# Design review: a minibinder for a Halomonas acetyltransferase

The target was [ribosomal protein bS18]-alanine N-acetyltransferase from Halomonas, possibly a single domain of it.

Target sequence: MITELRDNDVSALEALEACALSGVSTALLREALEADTACVMGNWQENQLIGYALLARLPYDAELQAIGVRPEQRGQGVGDRLLKAVLAVAARWQSERVLLEVRESNAAAIRLYQGAGFQQDGFRRNYYPAADGGAGQESALLMSRSV

Starting minibinder, 94 residues: MSEREREYVARMRALHRELEEFLRQATSLDPELSPEERALLKEFVRAIIDYLRAQSGAQPVPAIEKEVLRMSRNFGERVSDEEILEIVREFLAE

Predicted complex (target, then binder):
């Protein structure tokens, strides 16, 4: 069941992110639950939060800032359902596009986004800390989809 | 959204789409922006800063920098974060 998360869901959301490791901070998640310019969609299974997506409202676009799924629930369509939910939110906001950024090495997320109609339209050099924990950095792919 | 806010948003949007088109039409893989491209980027960054100030008034420099970077994505490989931040710092130092 997909619902919009609210302030009283903060503990469940933080617990989910601790295992999903989507790359966003606890502070960002708390801020998003309180902001009228953000929407956090959650997927619940048997009273457990198994996935979430954070969509931020921009003046004429929207940004998917995070999508996280419990490791044991990956590969079961949770990401697809969450993407559909946030695309519906962007449509209600009358956003022109949904934008996102993703590590270039994150093949699973890139496949998920491509399957939902996102296309790469750029990248940011040295945007992320290196995935292997080394001293270097990793580029971000910039992807978007018309709403 | 107020009529004033719509005017700021329309200005930002127009510059954003114009810059995207200008950079897309460029045939060079040259990492440096032309003077015309840089001037348009400066206009766009200024429009974002004006919008942010109209929304929230005074903000700390790091918060302005973060929001400008977030709103100025999707120019592909032609525009780096550091180029954008230099422009922001120039405007805020004035």
């Amino acid at each position: 069941m997909i619902t919009e998360l609210r302030d009283n869901d903060v503990s469940a959301l933080e617990a989910l992110e601790a295992c999903a490791l989507s790359g966003v901070s606890t502070a960002l998640l708390r801020e998003a639950l309180e902001a009228d310019t953000a929407c956090v969609m959650g997927n619940w299974q048997e009273n457990q939060l198994i996935g979430y997506a954070l969509l931020a409202r921009l003046p004429y676009d929207a940004e998917l800032q995070a999508i996280g799924v419990r490791p044991e629930q990956r590969g079961q369509g949770v990401g697809d359902r969450l993407l559909k939910a946030v695309l519906a939110v962007a449509a209600r906001w009358q956003s022109e596009r949904v934008l996102l950024e993703v590590r270039e090495s994150n093949a699973a997320a890139i496949r998920l986004y491509q399957g939902a109609g996102f296309q790469q339209d750029g990248f940011r050099r040295n945007y992320y800390p290196a995935a292997d924990g080394g001293a270097g950095q990793e580029s971000a792919l910039l992807m978007s989809r018309s709403v | 959204m107020s009529e004033r806010e719509r005017e700021y948003v329309a200005r930002m949007r127009a510059l954003h789409r114009e810059l995207e088109e200008f950079l897309r039409q460029a045939t060079s893989l040259d990492p440096e922006l032309s003077p015309e491209e840089r001037a348009l980027l400066k206009e766009f960054v200024r429009a974002i800063i004006d919008y942010l100030r109209a929304q929230s008034g005074a903000q700390p420099v790091p918060a302005i920098e973060k929001e400008v970077l977030r709103m100025s994505r999707n120019f592909g490989e032609r525009v780096s974060d550091e180029e954008i931040l230099e422009i922001v710092r120039e405007f805020l130092a004035e």

The site combined a hydrophobic target loop at Pro59 and Tyr60, nearby charged residues including Glu63, Glu96 and Arg97, and strands carrying Leu99, Phe123 and Arg124. The binder's first helix lay against that loop, while the linker between its third and fourth helices reached the strands. All structures and effects on binding were computational predictions, not measurements. Each design was compared with the baseline, the best design up to that point.

## Phenylalanine 22 to lysine and arginine 70 to glutamine

Against the target, this design was predicted to perform better than the starting baseline. Binder position 22 had no stable contact in either form. Position 70, in the third helix, exchanged a salt bridge with target Glu63 for packing against Leu58. A neutral side chain may have suited that spot, but neither substitution was tested alone. Both were carried forward.

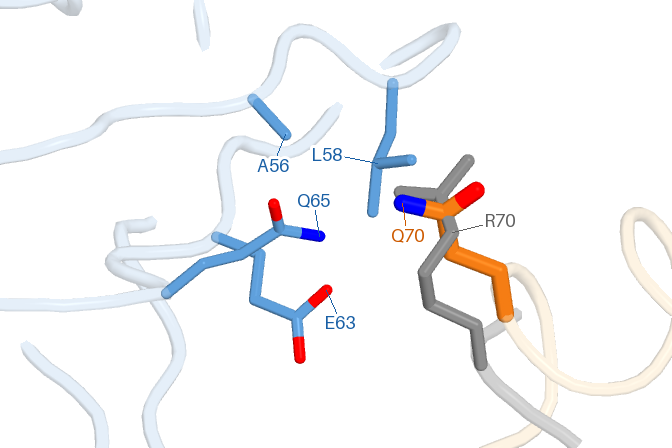
Arginine 70 to glutamine, with the old side chain gray, the new one orange, and target residues including Leu58 and Glu63 blue. Dashes in these pictures mark polar contacts in a single prediction; only those that persist from model to model count as bonds in the text.

## Arginine 13 to glutamine and lysine 66 to arginine

Predicted binding versus the baseline was far weaker. In the first helix, Gln13 still lay against target Tyr60 and Glu96, but a hydrogen bond replaced the salt bridge to Glu96. Position 66 lost its marginal contact with target Glu31, and binder Arg17 let go of target Tyr60 and Asp61. Poorer charge pairing may explain the decline.

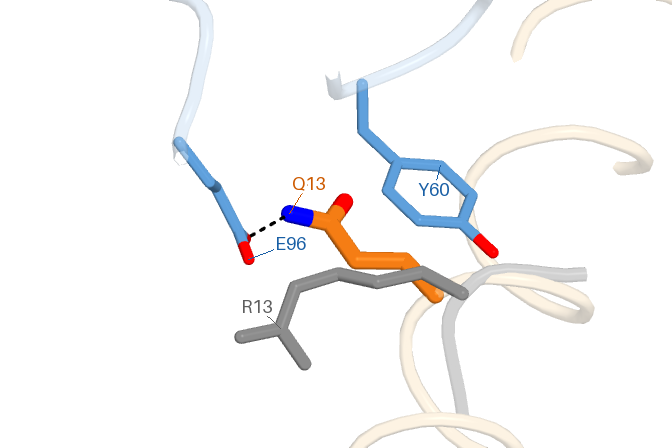
Arginine 13 to glutamine beside target Tyr60 and Glu96.

## Histidine 16 to isoleucine

This binder was expected to bind far less avidly than the baseline. His16, in the first helix, had packed against target Tyr60 and hydrogen-bonded to it. The variant could not be placed reliably, so a poor fit for a branched hydrophobic side chain was only an inference.

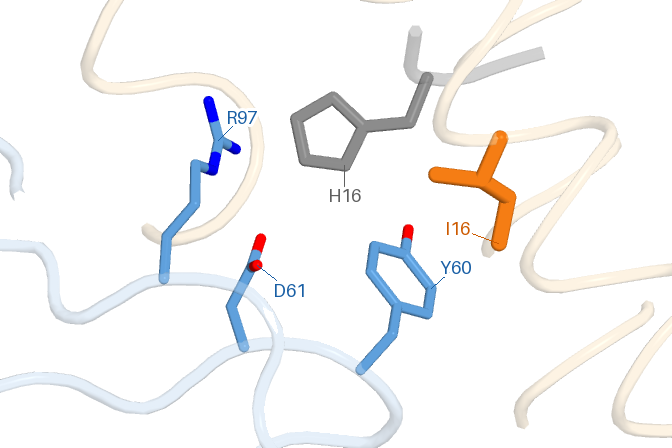
Histidine 16 to isoleucine, overlaid on the earlier pose, with target Tyr60, Asp61 and Arg97.

## Phenylalanine 44 to leucine

The leucine form performed worse than the baseline in the prediction. Phe44, in the second helix, had only grazed target Tyr60, and leucine made no lasting contact. Binder Met12 also lost its packing against Tyr60, although binder Asn74 gained a hydrogen bond to target Asp121. The larger ring may have supported the surface around the tyrosine.

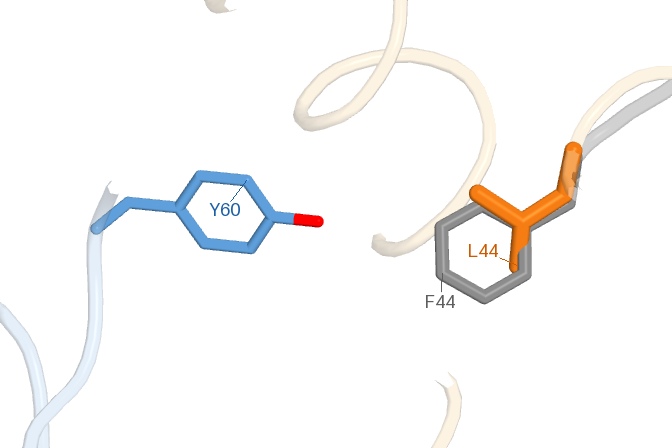
Phenylalanine 44 to leucine near target Tyr60.

## Methionine 12 to leucine and glutamate 20 to proline

Relative to the baseline, computed binding was far weaker. Met12 had rested against target Pro59 and Tyr60, and Glu20 had formed a salt bridge with target Arg97. No dependable pose emerged afterward. Proline removed a charge and may have distorted the first helix, though leucine could also have contributed.

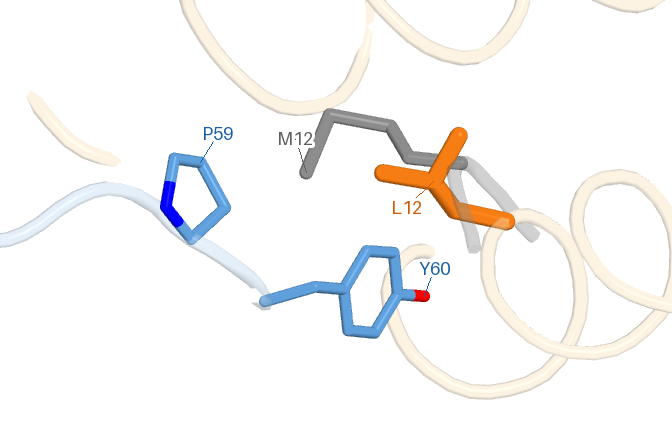
Methionine 12 to leucine beside target Pro59 and Tyr60.

## Glycine 76 to methionine

With methionine here, the binder was predicted to hold the target much less tightly than the baseline did. Gly76, in the linker, had brushed target Phe123, Arg124 and Leu142, and the variant's placement was uncertain. The linker may have needed glycine's small size or backbone freedom to approach the strands.

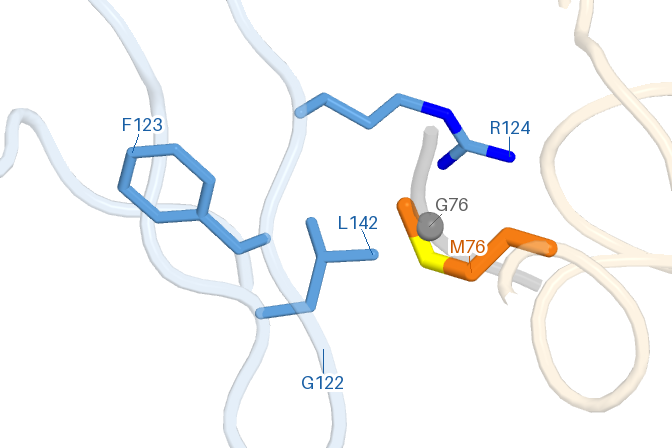
Glycine 76 to methionine among target Gly122, Phe123, Arg124 and Leu142.

## Asparagine 74 to histidine and glutamate 77 to aspartate

In the model, this form outperformed the baseline. Linker residue Asn74 had only skimmed the target, whereas His74 packed against Leu99, Leu142 and Met143 and hydrogen-bonded to Asp121. Binder Asp77 kept the backbone-to-backbone hydrogen bond with target Phe123 and settled against Phe123, Arg124 and Arg125. It traded a salt bridge with Arg125 for a hydrogen bond to that residue's backbone.

Histidine's polar ring plausibly suited this mixed surface, and the shorter acid may have allowed a closer fit. Binder Met71 also gained packing against target Tyr60. Both substitutions were carried forward, their separate contributions unresolved.

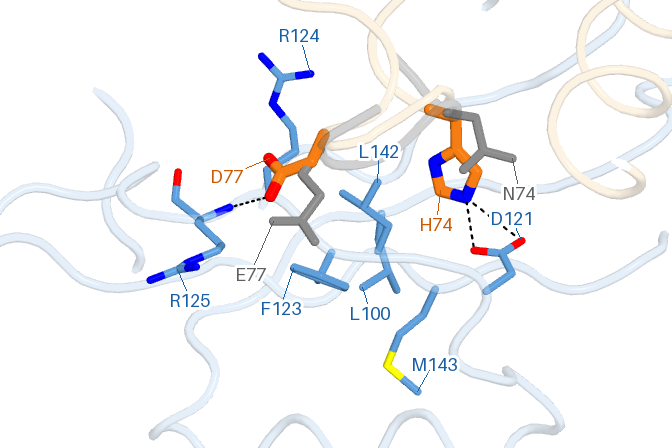
Asparagine 74 to histidine and glutamate 77 to aspartate, with target Asp121, Phe123, Arg124, Arg125, Leu142 and Met143.

## Arginine 13 to asparagine and phenylalanine 44 to lysine

Compared with the baseline, predicted affinity was far lower. Arg13 had packed against target Tyr60 and paired with Glu96, with binder Phe44 at the tyrosine's edge. The variant had no reliable pose. Losing arginine's reach and charge, or putting a charge in place of the ring, could each have been costly.

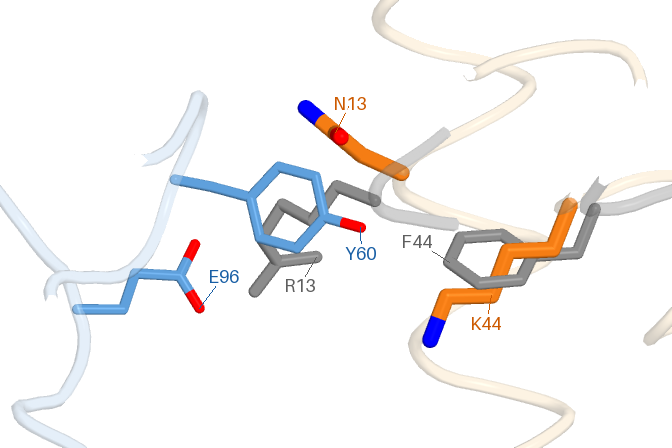
Arginine 13 to asparagine and phenylalanine 44 to lysine, overlaid on the earlier pose, with target Tyr60 and Glu96.

## Arginine 13 to serine and phenylalanine 44 to arginine

This design was expected to bind far less avidly than the baseline, and its position on the target was unresolved. Serine was probably too short to reproduce Arg13's contacts with target Tyr60 and Glu96, while arginine at 44 may have disturbed hydrophobic packing.

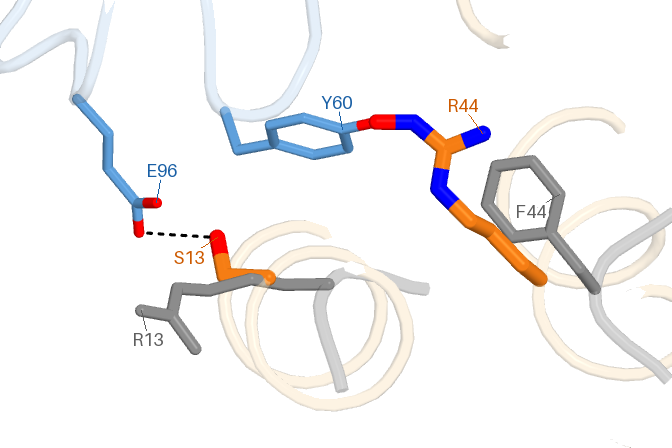
Arginine 13 to serine and phenylalanine 44 to arginine near target Tyr60 and Glu96.

## Histidine 16 to serine and phenylalanine 91 to valine

This form was predicted to perform on a par with the baseline. Ser16 still packed against target Tyr60 without the hydrogen bond, suggesting that bond was dispensable. Position 91, in the fourth helix, stayed out of contact. Binder Val9 gained packing against Tyr60, while binder Arg13 and His74 lost some contacts. Neither substitution was kept.

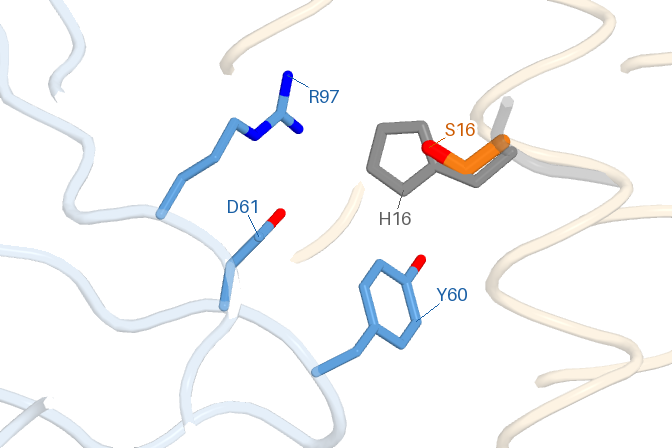
Histidine 16 to serine with target Tyr60, Asp61 and Arg97.

## Glutamate 20 to aspartate and arginine 73 to glutamine

Modelled binding versus the baseline was far weaker. Glu20 had paired with target Arg97, while linker residue Arg73 had formed salt bridges with target Glu63 and Glu101 and a hydrogen bond with Tyr127. The variant could not be positioned with confidence. Shortening the acid or neutralizing the base may have broken these pairings.

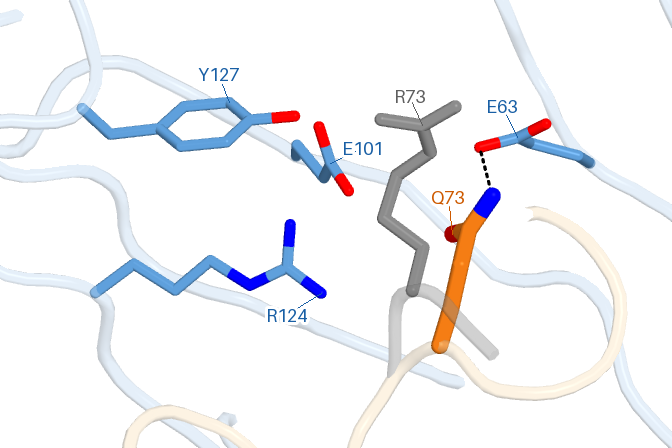
Arginine 73 to glutamine with target Glu63, Glu101, Arg124 and Tyr127.

## Arginine 13 to methionine and methionine 71 to serine

The resulting binder was predicted to bind much less tightly than the baseline. Met13 preserved packing against target Tyr60 and Glu96 but lacked the salt bridge. In the third helix, Met71 had covered target Pro59 and Tyr60, whereas serine scarcely reached Pro59. Either the lost charge or the lost hydrophobic cover could have been responsible.

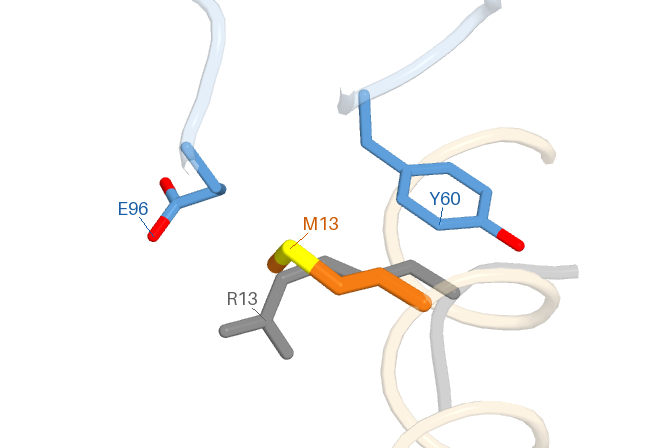
Arginine 13 to methionine beside target Tyr60 and Glu96.

## Phenylalanine 44 to tyrosine and histidine 74 to arginine

Against the target, this form's computed performance was far worse than the baseline's. Tyr44 gained a hydrogen bond to target Tyr60. Arg74 kept contact with target Leu99 but lost Asp121, Leu142 and Met143, and brought a positive charge close to target Arg97. Repulsion and lost packing were plausible causes, although tyrosine's effect was not isolated.

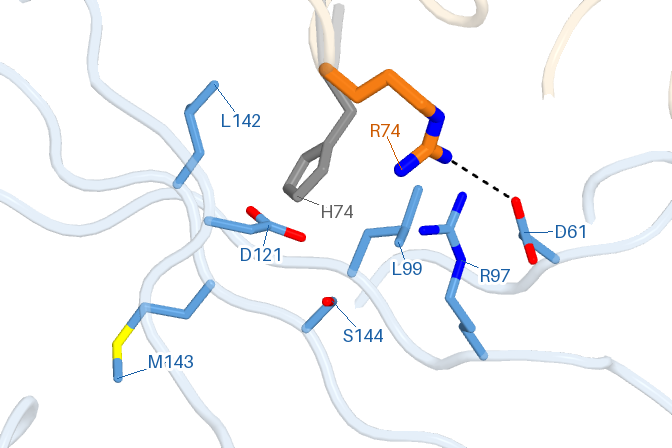
Histidine 74 to arginine among target Arg97, Leu99, Asp121, Leu142 and Met143.

## Glutamate 20 to serine and aspartate 77 to glutamate

Set against the baseline, predicted binding was far weaker. Ser20 lost the salt bridge to target Arg97. Glu77 gave up aspartate's hydrogen bonds and packing, retaining only a glancing contact with target Phe123. Binder Arg17 also lost target Tyr60 and Asp61, so both the helix and the linker appeared to loosen.

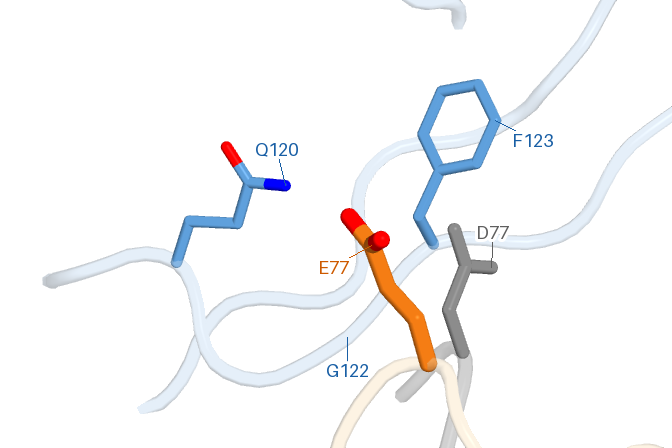
Aspartate 77 to glutamate, with the old binder overlaid on the new pose, near target Gln120, Gly122 and Phe123.

## Glutamate 83 to leucine

With leucine here, the binder was expected to bind more avidly than the baseline. Position 83, in the fourth helix, made no persistent target contact before or after. Binder Lys66 gained a salt bridge with target Glu31, while binder Gln70 lost a hydrogen bond to target Glu63 and binder Arg73 lost its salt bridge to target Glu101. These contacts did not explain the gain. The substitution was carried forward.

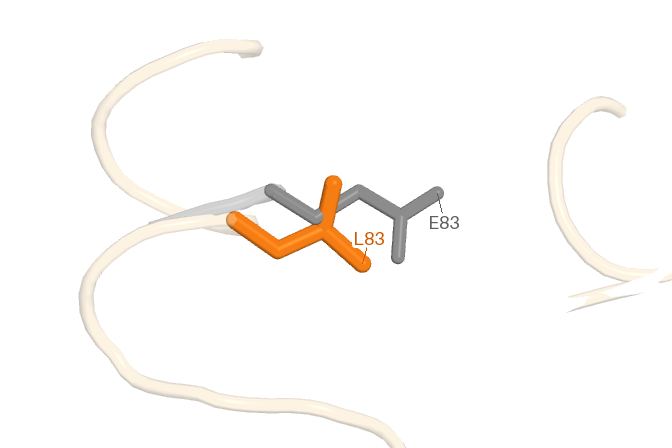
Glutamate 83 to leucine, with no target residue close enough to draw.

## Histidine 16 to methionine

The methionine form was predicted to perform far worse than the baseline. Met16 packed against target Tyr60 without a hydrogen bond, and the pose shifted. Binder Gln70 and Met71 gained hydrogen bonds, but Gln70 left target Leu58, and binder Lys66 and Arg73 lost their salt bridges. Since serine had been tolerated and isoleucine had not, hydrophobic bulk seemed a likelier problem than the missing bond.

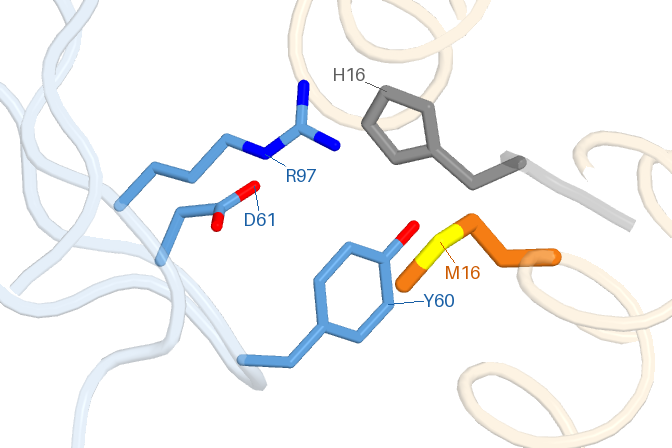
Histidine 16 to methionine with target Tyr60, Asp61 and Arg97.

## The final design and the target's preferences

The best design combined phenylalanine 22 to lysine, arginine 70 to glutamine, asparagine 74 to histidine, glutamate 77 to aspartate and glutamate 83 to leucine. It was predicted to bind far better than the start, with a confidently modelled interface.

Final sequence: MSEREREYVARMRALHRELEEKLRQATSLDPELSPEERALLKEFVRAIIDYLRAQSGAQPVPAIEKEVLQMSRHFGDRVSDELILEIVREFLAE

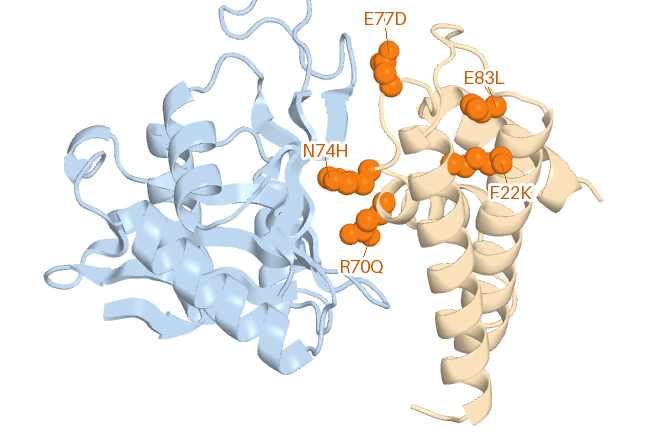
The final complex, with the target pale blue, the binder pale orange, and side chains that differ from the start as orange spheres.

Around target Pro59 and Tyr60, the predictions favored designs with hydrophobic binder residues Met12 and Met71, supported by Phe44. Binder position 16 accepted histidine or serine. The favored designs also kept long, charged side chains: Arg13 and Arg17 by target Glu96, Glu20 by target Arg97, and Arg73 by target Glu63. On the target's strands, the predictions favored a linker with a polar ring at 74, glycine at 76 and a short acid at 77.

The predictions argued against hydrophobic bulk at binder positions 16 and 76, and against leucine at 44. Paired substitutions gave less specific warnings against removing the charge at 13 or 73, replacing Glu20, shrinking Met71, or placing a positive charge at 44 or 74.